# Mutating an antibody Fv against a bacterial transposase

The starting design was an antibody Fv set against a bacterial transposase, possibly just one domain of it.

Target: MIPVPGGVKVWLATGHTDMRKGFPGLSLMVQETLKRDPMCGHLFVFRGRGGGLIKVIWHDGQGACLFTKKLERGRFIWPSAADGTVVITPGQLGYLLEGIDWRMPQKTWRPTSVG

Starting Fv: VH: EVQLQQSGPELVKPGASVKMSCKASGYTFTDYYMHWVKQKPGQGLEWIGYIHAGYDYTKYNEKFKGKATLTSDKSSSTAYMELSSLTSEDSAVYYCARGDTLDYWGQGTLVTVSA VL: DIVMTQSPATLSVTPGDRVSLSCRASQSINNLLHWYRQKSHESPRLLIKYATTLQSGIPSRFSGSGSGSDFTLSINSVEPEDVGVYYCQNDVLGKSTFGSGTKLEIK

Structure prediction before any mutation:
Amino acid sequence: MIPVPGGVKVWLATGHTDMRKGFPGLSLMVQETLKRDPMCGHLFVFRGRGGGLIKVIWHDGQGACLFTKKLERGRFIWPSAADGTVVITPGQLGYLLEGIDWRMPQKTWRPTSVG
Amino acid sequence: EVQLQQSGPELVKPGASVKMSCKASGYTFTDYYMHWVKQKPGQGLEWIGYIHAGYDYTKYNEKFKGKATLTSDKSSSTAYMELSSLTSEDSAVYYCARGDTLDYWGQGTLVTVSA
Amino acid sequence: DIVMTQSPATLSVTPGDRVSLSCRASQSINNLLHWYRQKSHESPRLLIKYATTLQSGIPSRFSGSGSGSDFTLSINSVEPEDVGVYYCQNDVLGKSTFGSGTKLEIK
């Protein structure tokens, strides 16, 4: 499991990303495409063209971290937003990583502003 | 209830330093960024920088590097800003605000630099 | 550095008017644009985050639109309590830059 502190946001890059990129290439995408600081401690999540491979990058105060998960079959459920990124909760990330539908909140739990 | 309580007004002489505080309550201090913002009388807002107490990361506006120093104390849930080598241009109200969007603001600390 | 240009500098209105405040960024900032209102002698207050998302506790007469470089804050029916200075702000690359503000006054 990725250790996610409270208050940390999870930024999903919509669409698909060249999964041959390692941390330097994904970090550059955070800066140039997402317009965010890759050092900020938030998580940035990218999905490959086939939908079964994701990479998550972040800085944890000690260094650069990269997490990769490849499904043996099936695809990660992904947002359809047209304009680049979606911010999700750490709980939604947990559901996403388990391959379940993270968009169906059972408790209607919502931060007072955005999910 | 989220609250940011700032230290009281400061009257200081040119060339001196001042250190002000921003005490956070109502949330987990180490999970969020604390931003600092300057406002000269009758003027707009100018971002100074931020600190993340839990991640131990700071970022400064280039204009304020060497002028402002941001620190925090996890045990007291308090963020600090020190301004050095004060001049009349440093006379302003200084706000702390919780990030990454600035959803809660302190009441401001007035700093007056007078010979 | 990204320059944030707000217009108009001052807007005088009658209660009940629909108003629009403009904020333009010198380059694309995606949706990383936030709106604040500062009443006289008060701290700023977040109204809209990520260009279009209404902050909890803000009246529904406020709305935001735009993306890329052109952004608008709209007030459907201005109330006397809406008097103040409105700032837009981007946080591209973790750096915050505020616009110069639009002062909203009641005639």

All structures and binding changes here were computed, not measured. Numbering is sequential along each chain, and Fv residues are marked VH or VL.

The Fv sat mostly on target loops. VL Asn30, Leu32 and Leu93 gathered around target Lys35, while VL Asp91 and VH Asp100 formed salt bridges with target Arg36. VH Tyr50, Tyr57 and Lys59 met target Asp37, VH Tyr55 lay against target Gly41 and Asp60, and CDR-H1 touched target Gly6, Gly7 and Cys40.

## VH D31T + VL Q55S + VL S56T

VH D31T + VL Q55S + VL S56T seemed not to matter for predicted binding. VH Thr31 touched target Gly6, as the aspartate had, and added a hydrogen bond to its backbone. Neither CDR-L2 position made steady contact before or after. The starting design remained the parent.

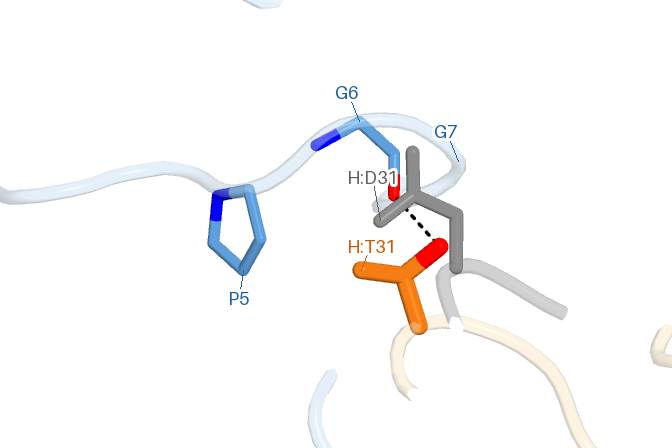
VH D31T beside target Pro5, Gly6 and Gly7, with the old side chain gray, the new one orange and the target blue. Here and below, any dashes link polar atoms that lie close in one sampled model; the text counts only contacts that most of the models share.

## VH Y57I

Introducing VH Y57I gave an improvement in predicted binding. The CDR-H2 tyrosine had hydrogen-bonded to target Asp37 and leaned on Met39, whereas isoleucine touched Gly61. Nearby, VH Tyr55 traded target Gly61 for Pro5 and Val8, so better nonpolar packing may have outweighed the lost bond. This variant became the parent.

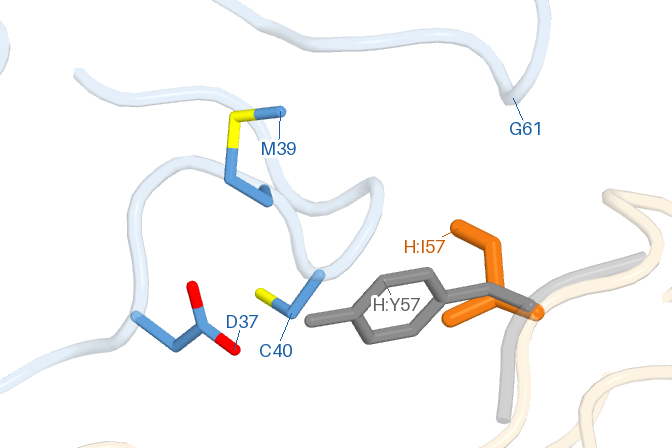
VH Y57I with target Asp37, Met39, Cys40 and Gly61.

## VL D91N

In silico, the VL D91N variant's affinity fell far below the parent's. The CDR-L3 aspartate had formed a salt bridge with target Arg36, and the variant could not be placed reliably. Asparagine is nearly the same shape but neutral, which pointed to the charge as the important feature.

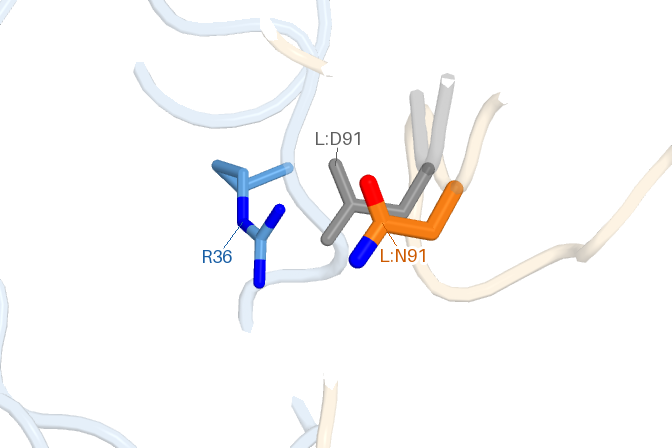
VL D91N beside target Arg36.

## VL D91Q

VL D91Q was worth a look because it sharply impaired predicted binding. Again the model found no dependable arrangement. A longer neutral amide apparently could not replace the carboxylate facing target Arg36 either, so VL Asp91 stayed.

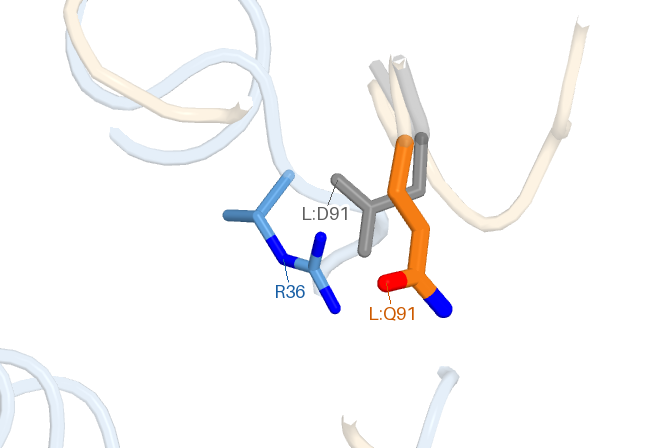
VL D91Q laid onto the parent's pose, beside target Arg36.

## VH K59Y

For VH K59Y, the computed call was much worse. The CDR-H2 lysine had paired with target Asp37, and with tyrosine the binding mode became uncertain. A bulky, uncharged ring was probably a poor substitute for a flexible cation beside that acid.

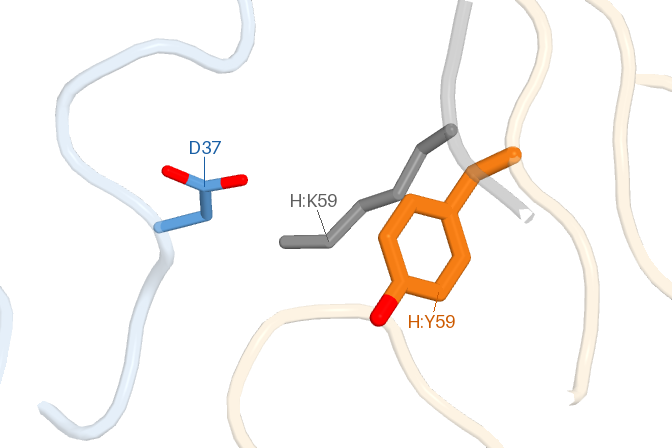
VH K59Y beside target Asp37.

## VH D31E

When VH D31E was introduced into the parent, predicted binding declined. In this parent, VH Asp31 touched target Pro5 and Gly6 and hydrogen-bonded to the Gly6 backbone. Glutamate kept only the Gly6 packing. Since threonine had been tolerated earlier, short length seemed to matter more than charge.

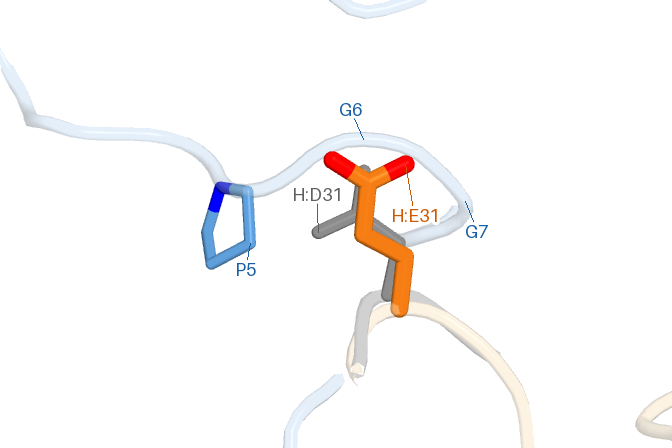
VH D31E with target Pro5, Gly6 and Gly7.

## VL N30F

VL N30F seemed to hurt predicted binding badly. The CDR-L1 asparagine had hydrogen-bonded to the backbone of target Thr33 and rested against Lys35. Phenylalanine cannot make that side-chain bond and may also have been too large, though the resulting complex was too uncertain to tell.

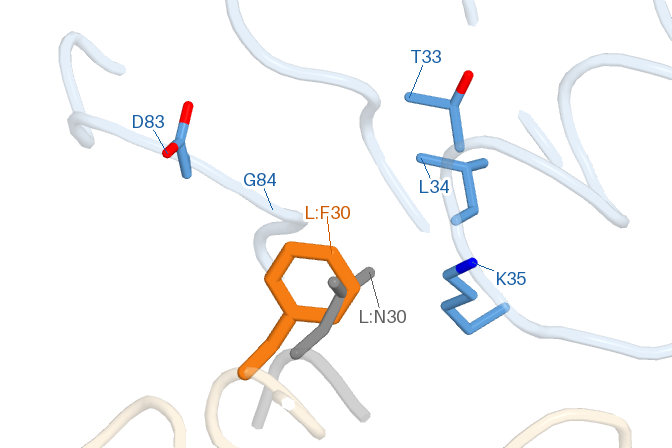
VL N30F with target Thr33, Leu34 and Lys35.

## VH I57R

Introducing VH I57R gave no real shift in predicted binding. Arginine gave up isoleucine's contact with target Gly61 to lie against Met39 and hydrogen-bond to its backbone. VH Tyr32 gained target Gly6, but VH Tyr55 swapped Pro5 and Val8 for Gly61, and VL Val92 lost Lys35. Gains and losses plausibly cancelled, and the parent kept isoleucine.

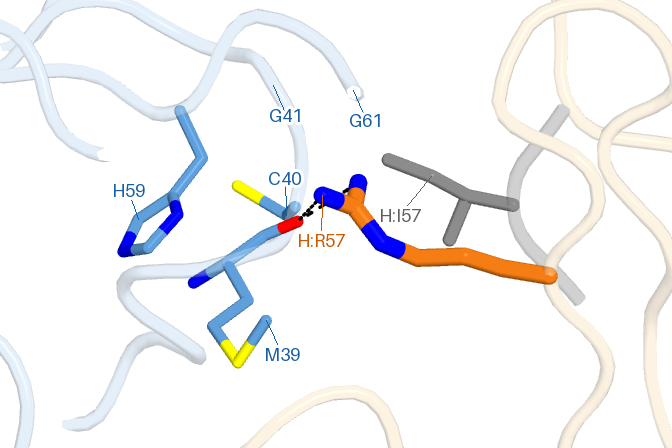
VH I57R with target Met39, Cys40, Gly41 and Gly61.

## VL L32E

In silico, the VL L32E variant's affinity dropped steeply. The CDR-L1 leucine had nestled against target Trp11, Lys35 and Arg36, and no trustworthy pose emerged with glutamate. An acid might look attractive beside basic residues, but this spot probably needed a hydrophobe against the indole and their aliphatic stems.

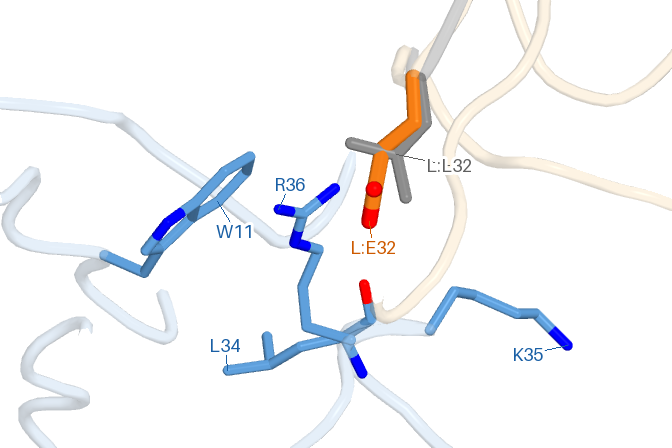
VL L32E laid onto the parent's pose, with target Trp11, Lys35 and Arg36.

## VH Y50K

VH Y50K was worth a look because it left predicted binding about level. By now the CDR-H2 tyrosine only grazed target Asp37 and Cys40, so there was probably little to lose. Lysine found no steady partner despite the nearby acid, and VL Val92 lost touch with target Lys35. The parent was unchanged.

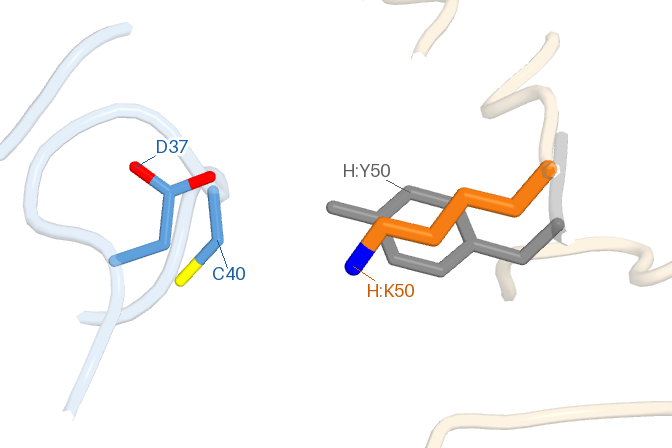
VH Y50K with target Asp37 and Cys40.

## VH Y33S

For VH Y33S, the computed call was no difference. The CDR-H1 tyrosine had packed against target Cys40 and hydrogen-bonded to its backbone, while serine made no lasting contact. Those interactions evidently contributed less than their appearance suggested. The mutation was not kept.

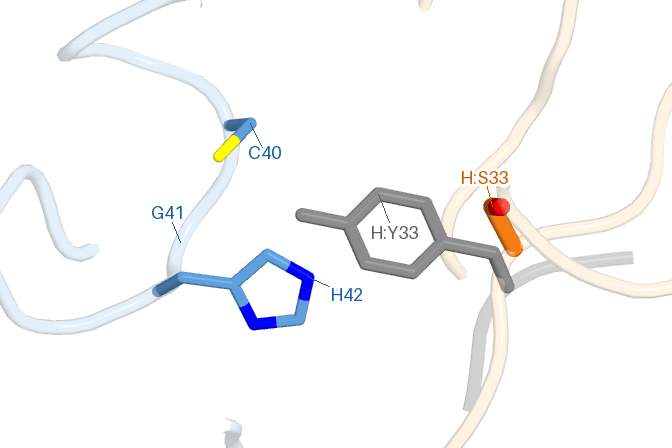
VH Y33S with target Cys40, Gly41 and His42.

## VH Y33E + I57R + T58I

When VH Y33E + I57R + T58I went into the parent, predicted binding improved. VH Glu33 gave up the tyrosine's hold on target Cys40, while VH Arg57 left Gly61, packed against Cys40 and hydrogen-bonded to the Met39 and Cys40 backbone. VH position 58 had no steady contact either way. VH Tyr55 regained target Gly61 but lost Pro5, Val8 and its bond to Gly41.

Arginine alone had been neutral, so it may have benefited from space vacated by the tyrosine, but no single mutation could be credited. All three were carried forward.

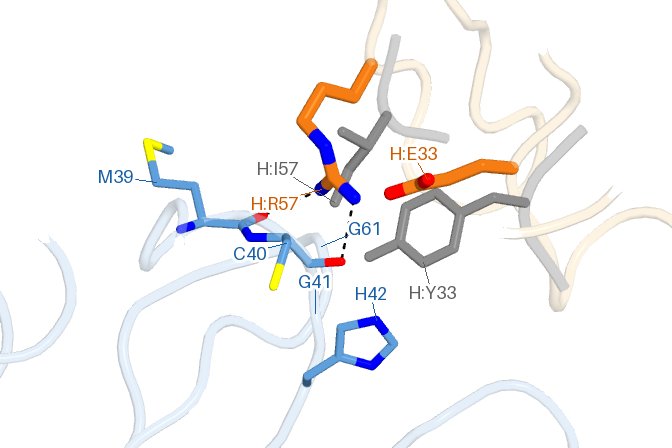
VH I57R and Y33E with target Met39, Cys40, Gly41, His42 and Gly61.

## VH R57N

VH R57N seemed to hurt predicted binding. Asparagine kept the hydrogen bond to the target Met39 backbone but lost both the bond and the packing at Cys40. In this background, arginine's reach probably helped it span the loop, and it stayed.

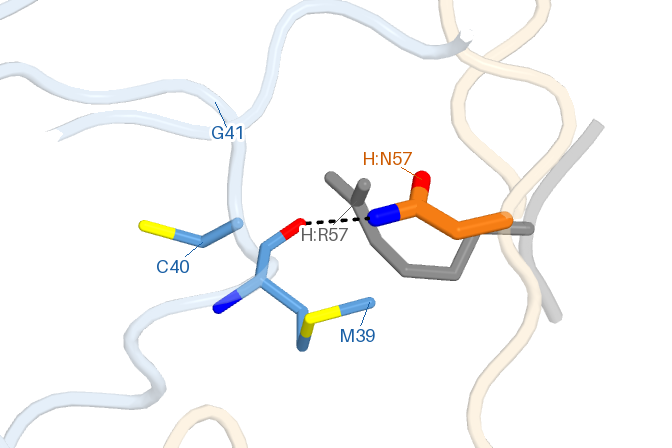
VH R57N with target Met39, Cys40 and Gly41.

## VH H52Y

Introducing VH H52Y gave better predicted binding. The CDR-H2 histidine had made no steady contact, but tyrosine reached target Pro5, and proline rings pack well against aromatics. VH Asp31 also gained packing with target Gly6 and a backbone-to-backbone hydrogen bond with Gly7, while VH Glu33 bonded to target His42. The larger ring may have settled this whole edge, and the variant became the parent.

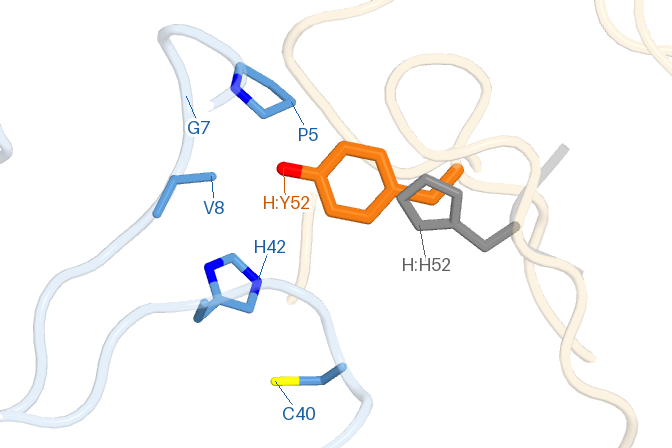
VH H52Y with target Pro5, Gly7, Val8, Cys40 and His42.

## VL L93I

In silico, the VL L93I variant's affinity fell well short of the parent's, a large loss. Yet isoleucine kept the CDR-L3 leucine's packing against target Gln31, Lys35 and Arg36 and its backbone bond with Lys35. VL Asp91 even gained a backbone hydrogen bond to target Arg36, although VH Asp31 lost its bond to Gly7. Beta-branching may have strained the loop, but the contacts did not explain so big a drop.

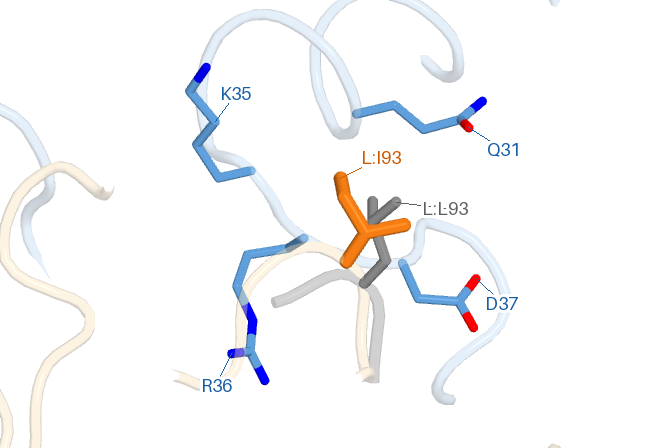
VL L93I with target Gln31, Lys35, Arg36 and Asp37.

## VL S96F

VL S96F was worth a look because it improved predicted binding. Neither residue at this CDR-L3 position made steady target contact, and VL Leu93 actually lost its packing with target Arg36. The contacts offered no explanation, although the ring might have supported the loop from within the Fv. The mutation joined the parent.

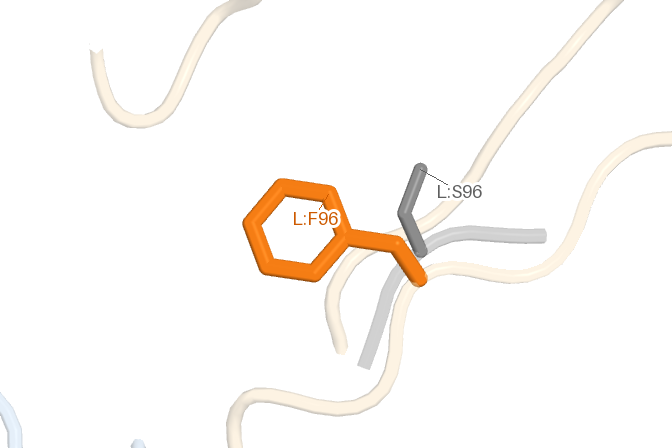
VL S96F, with no target residue close enough to draw.

## VH Y104Q

For VH Y104Q, the computed call was a tie. Neither tyrosine nor glutamine engaged the target steadily from this end of CDR-H3, which likely explained the indifference. The parent kept tyrosine.

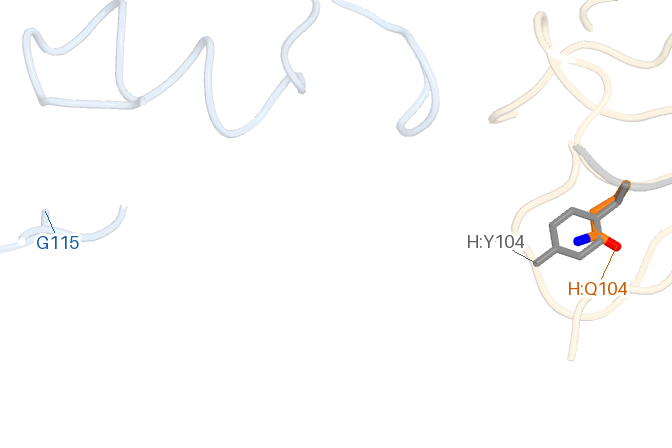
VH Y104Q with target Gly115.

## VH Y55F

When VH Y55F was introduced into the parent, predicted binding declined sharply. Phenylalanine still lay against target Pro5, Val8, Gly41 and Asp60, but without the hydroxyl, the hydrogen bond to the Gly41 backbone disappeared. VH Tyr52 also lost target Pro5 and VH Asp31 lost its Gly7 bond, while VL Val92 gained Lys35. The hydroxyl probably helped hold the surrounding loops in register, and the tyrosine stayed.

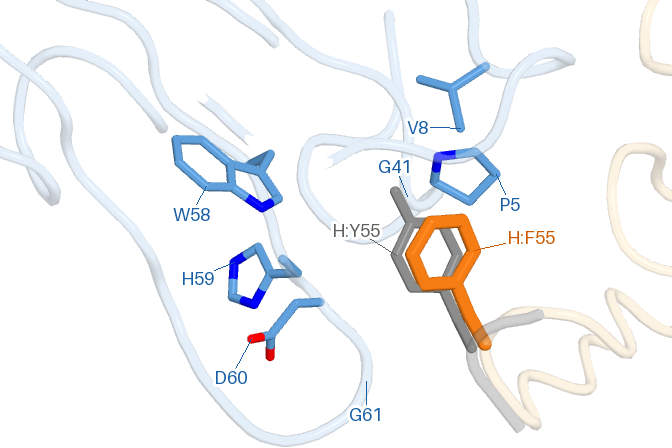
VH Y55F with target Pro5, Val8, Gly41 and Asp60.

## The final design

The best design was the VL S96F variant, which differed from the start by VH Y33E + H52Y + Y57R + T58I and VL S96F. Its predicted binding was far better than the starting Fv's, and its interface was modelled confidently. In that model, VH Arg57 joined VH Lys59 in pairing with target Asp37.

Final Fv: VH: EVQLQQSGPELVKPGASVKMSCKASGYTFTDYEMHWVKQKPGQGLEWIGYIYAGYDRIKYNEKFKGKATLTSDKSSSTAYMELSSLTSEDSAVYYCARGDTLDYWGQGTLVTVSA VL: DIVMTQSPATLSVTPGDRVSLSCRASQSINNLLHWYRQKSHESPRLLIKYATTLQSGIPSRFSGSGSGSDFTLSINSVEPEDVGVYYCQNDVLGKFTFGSGTKLEIK

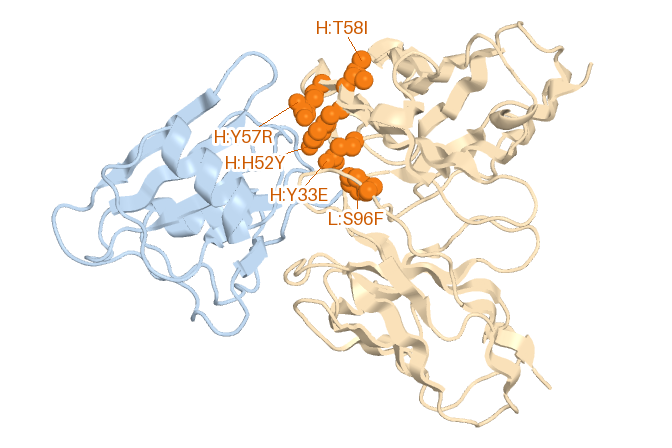
The final complex, with the target pale blue, the Fv pale orange and side chains that differ from the start as orange spheres.

## What the predictions favored

Around target Lys35 and Arg36, the predictions favored an acid at VL 91, leucine at VL 32 and VL 93, and a small hydrogen-bonding residue at VL 30. VH Asp100 also bridged to target Lys9 and Arg36, but was never mutated. Target Asp37 was best served by keeping lysine at VH 59.

Near target Pro5 and Gly41, they favored tyrosines at VH 52 and VH 55, with a short polar side chain at VH 31. Arginine suited VH 57 in the company of VH Glu33 and Ile58, and phenylalanine at VL 96 helped without steady target contact. VH 33, 50 and 104 tolerated substitution.

The changes to avoid were neutralizing VL Asp91 or VH Lys59, putting an acid at VL 32 or a bulky ring at VL 30, lengthening VH Asp31 and shortening VH Arg57 to asparagine. Even the conservative-looking VL L93I and VH Y55F carried large predicted costs.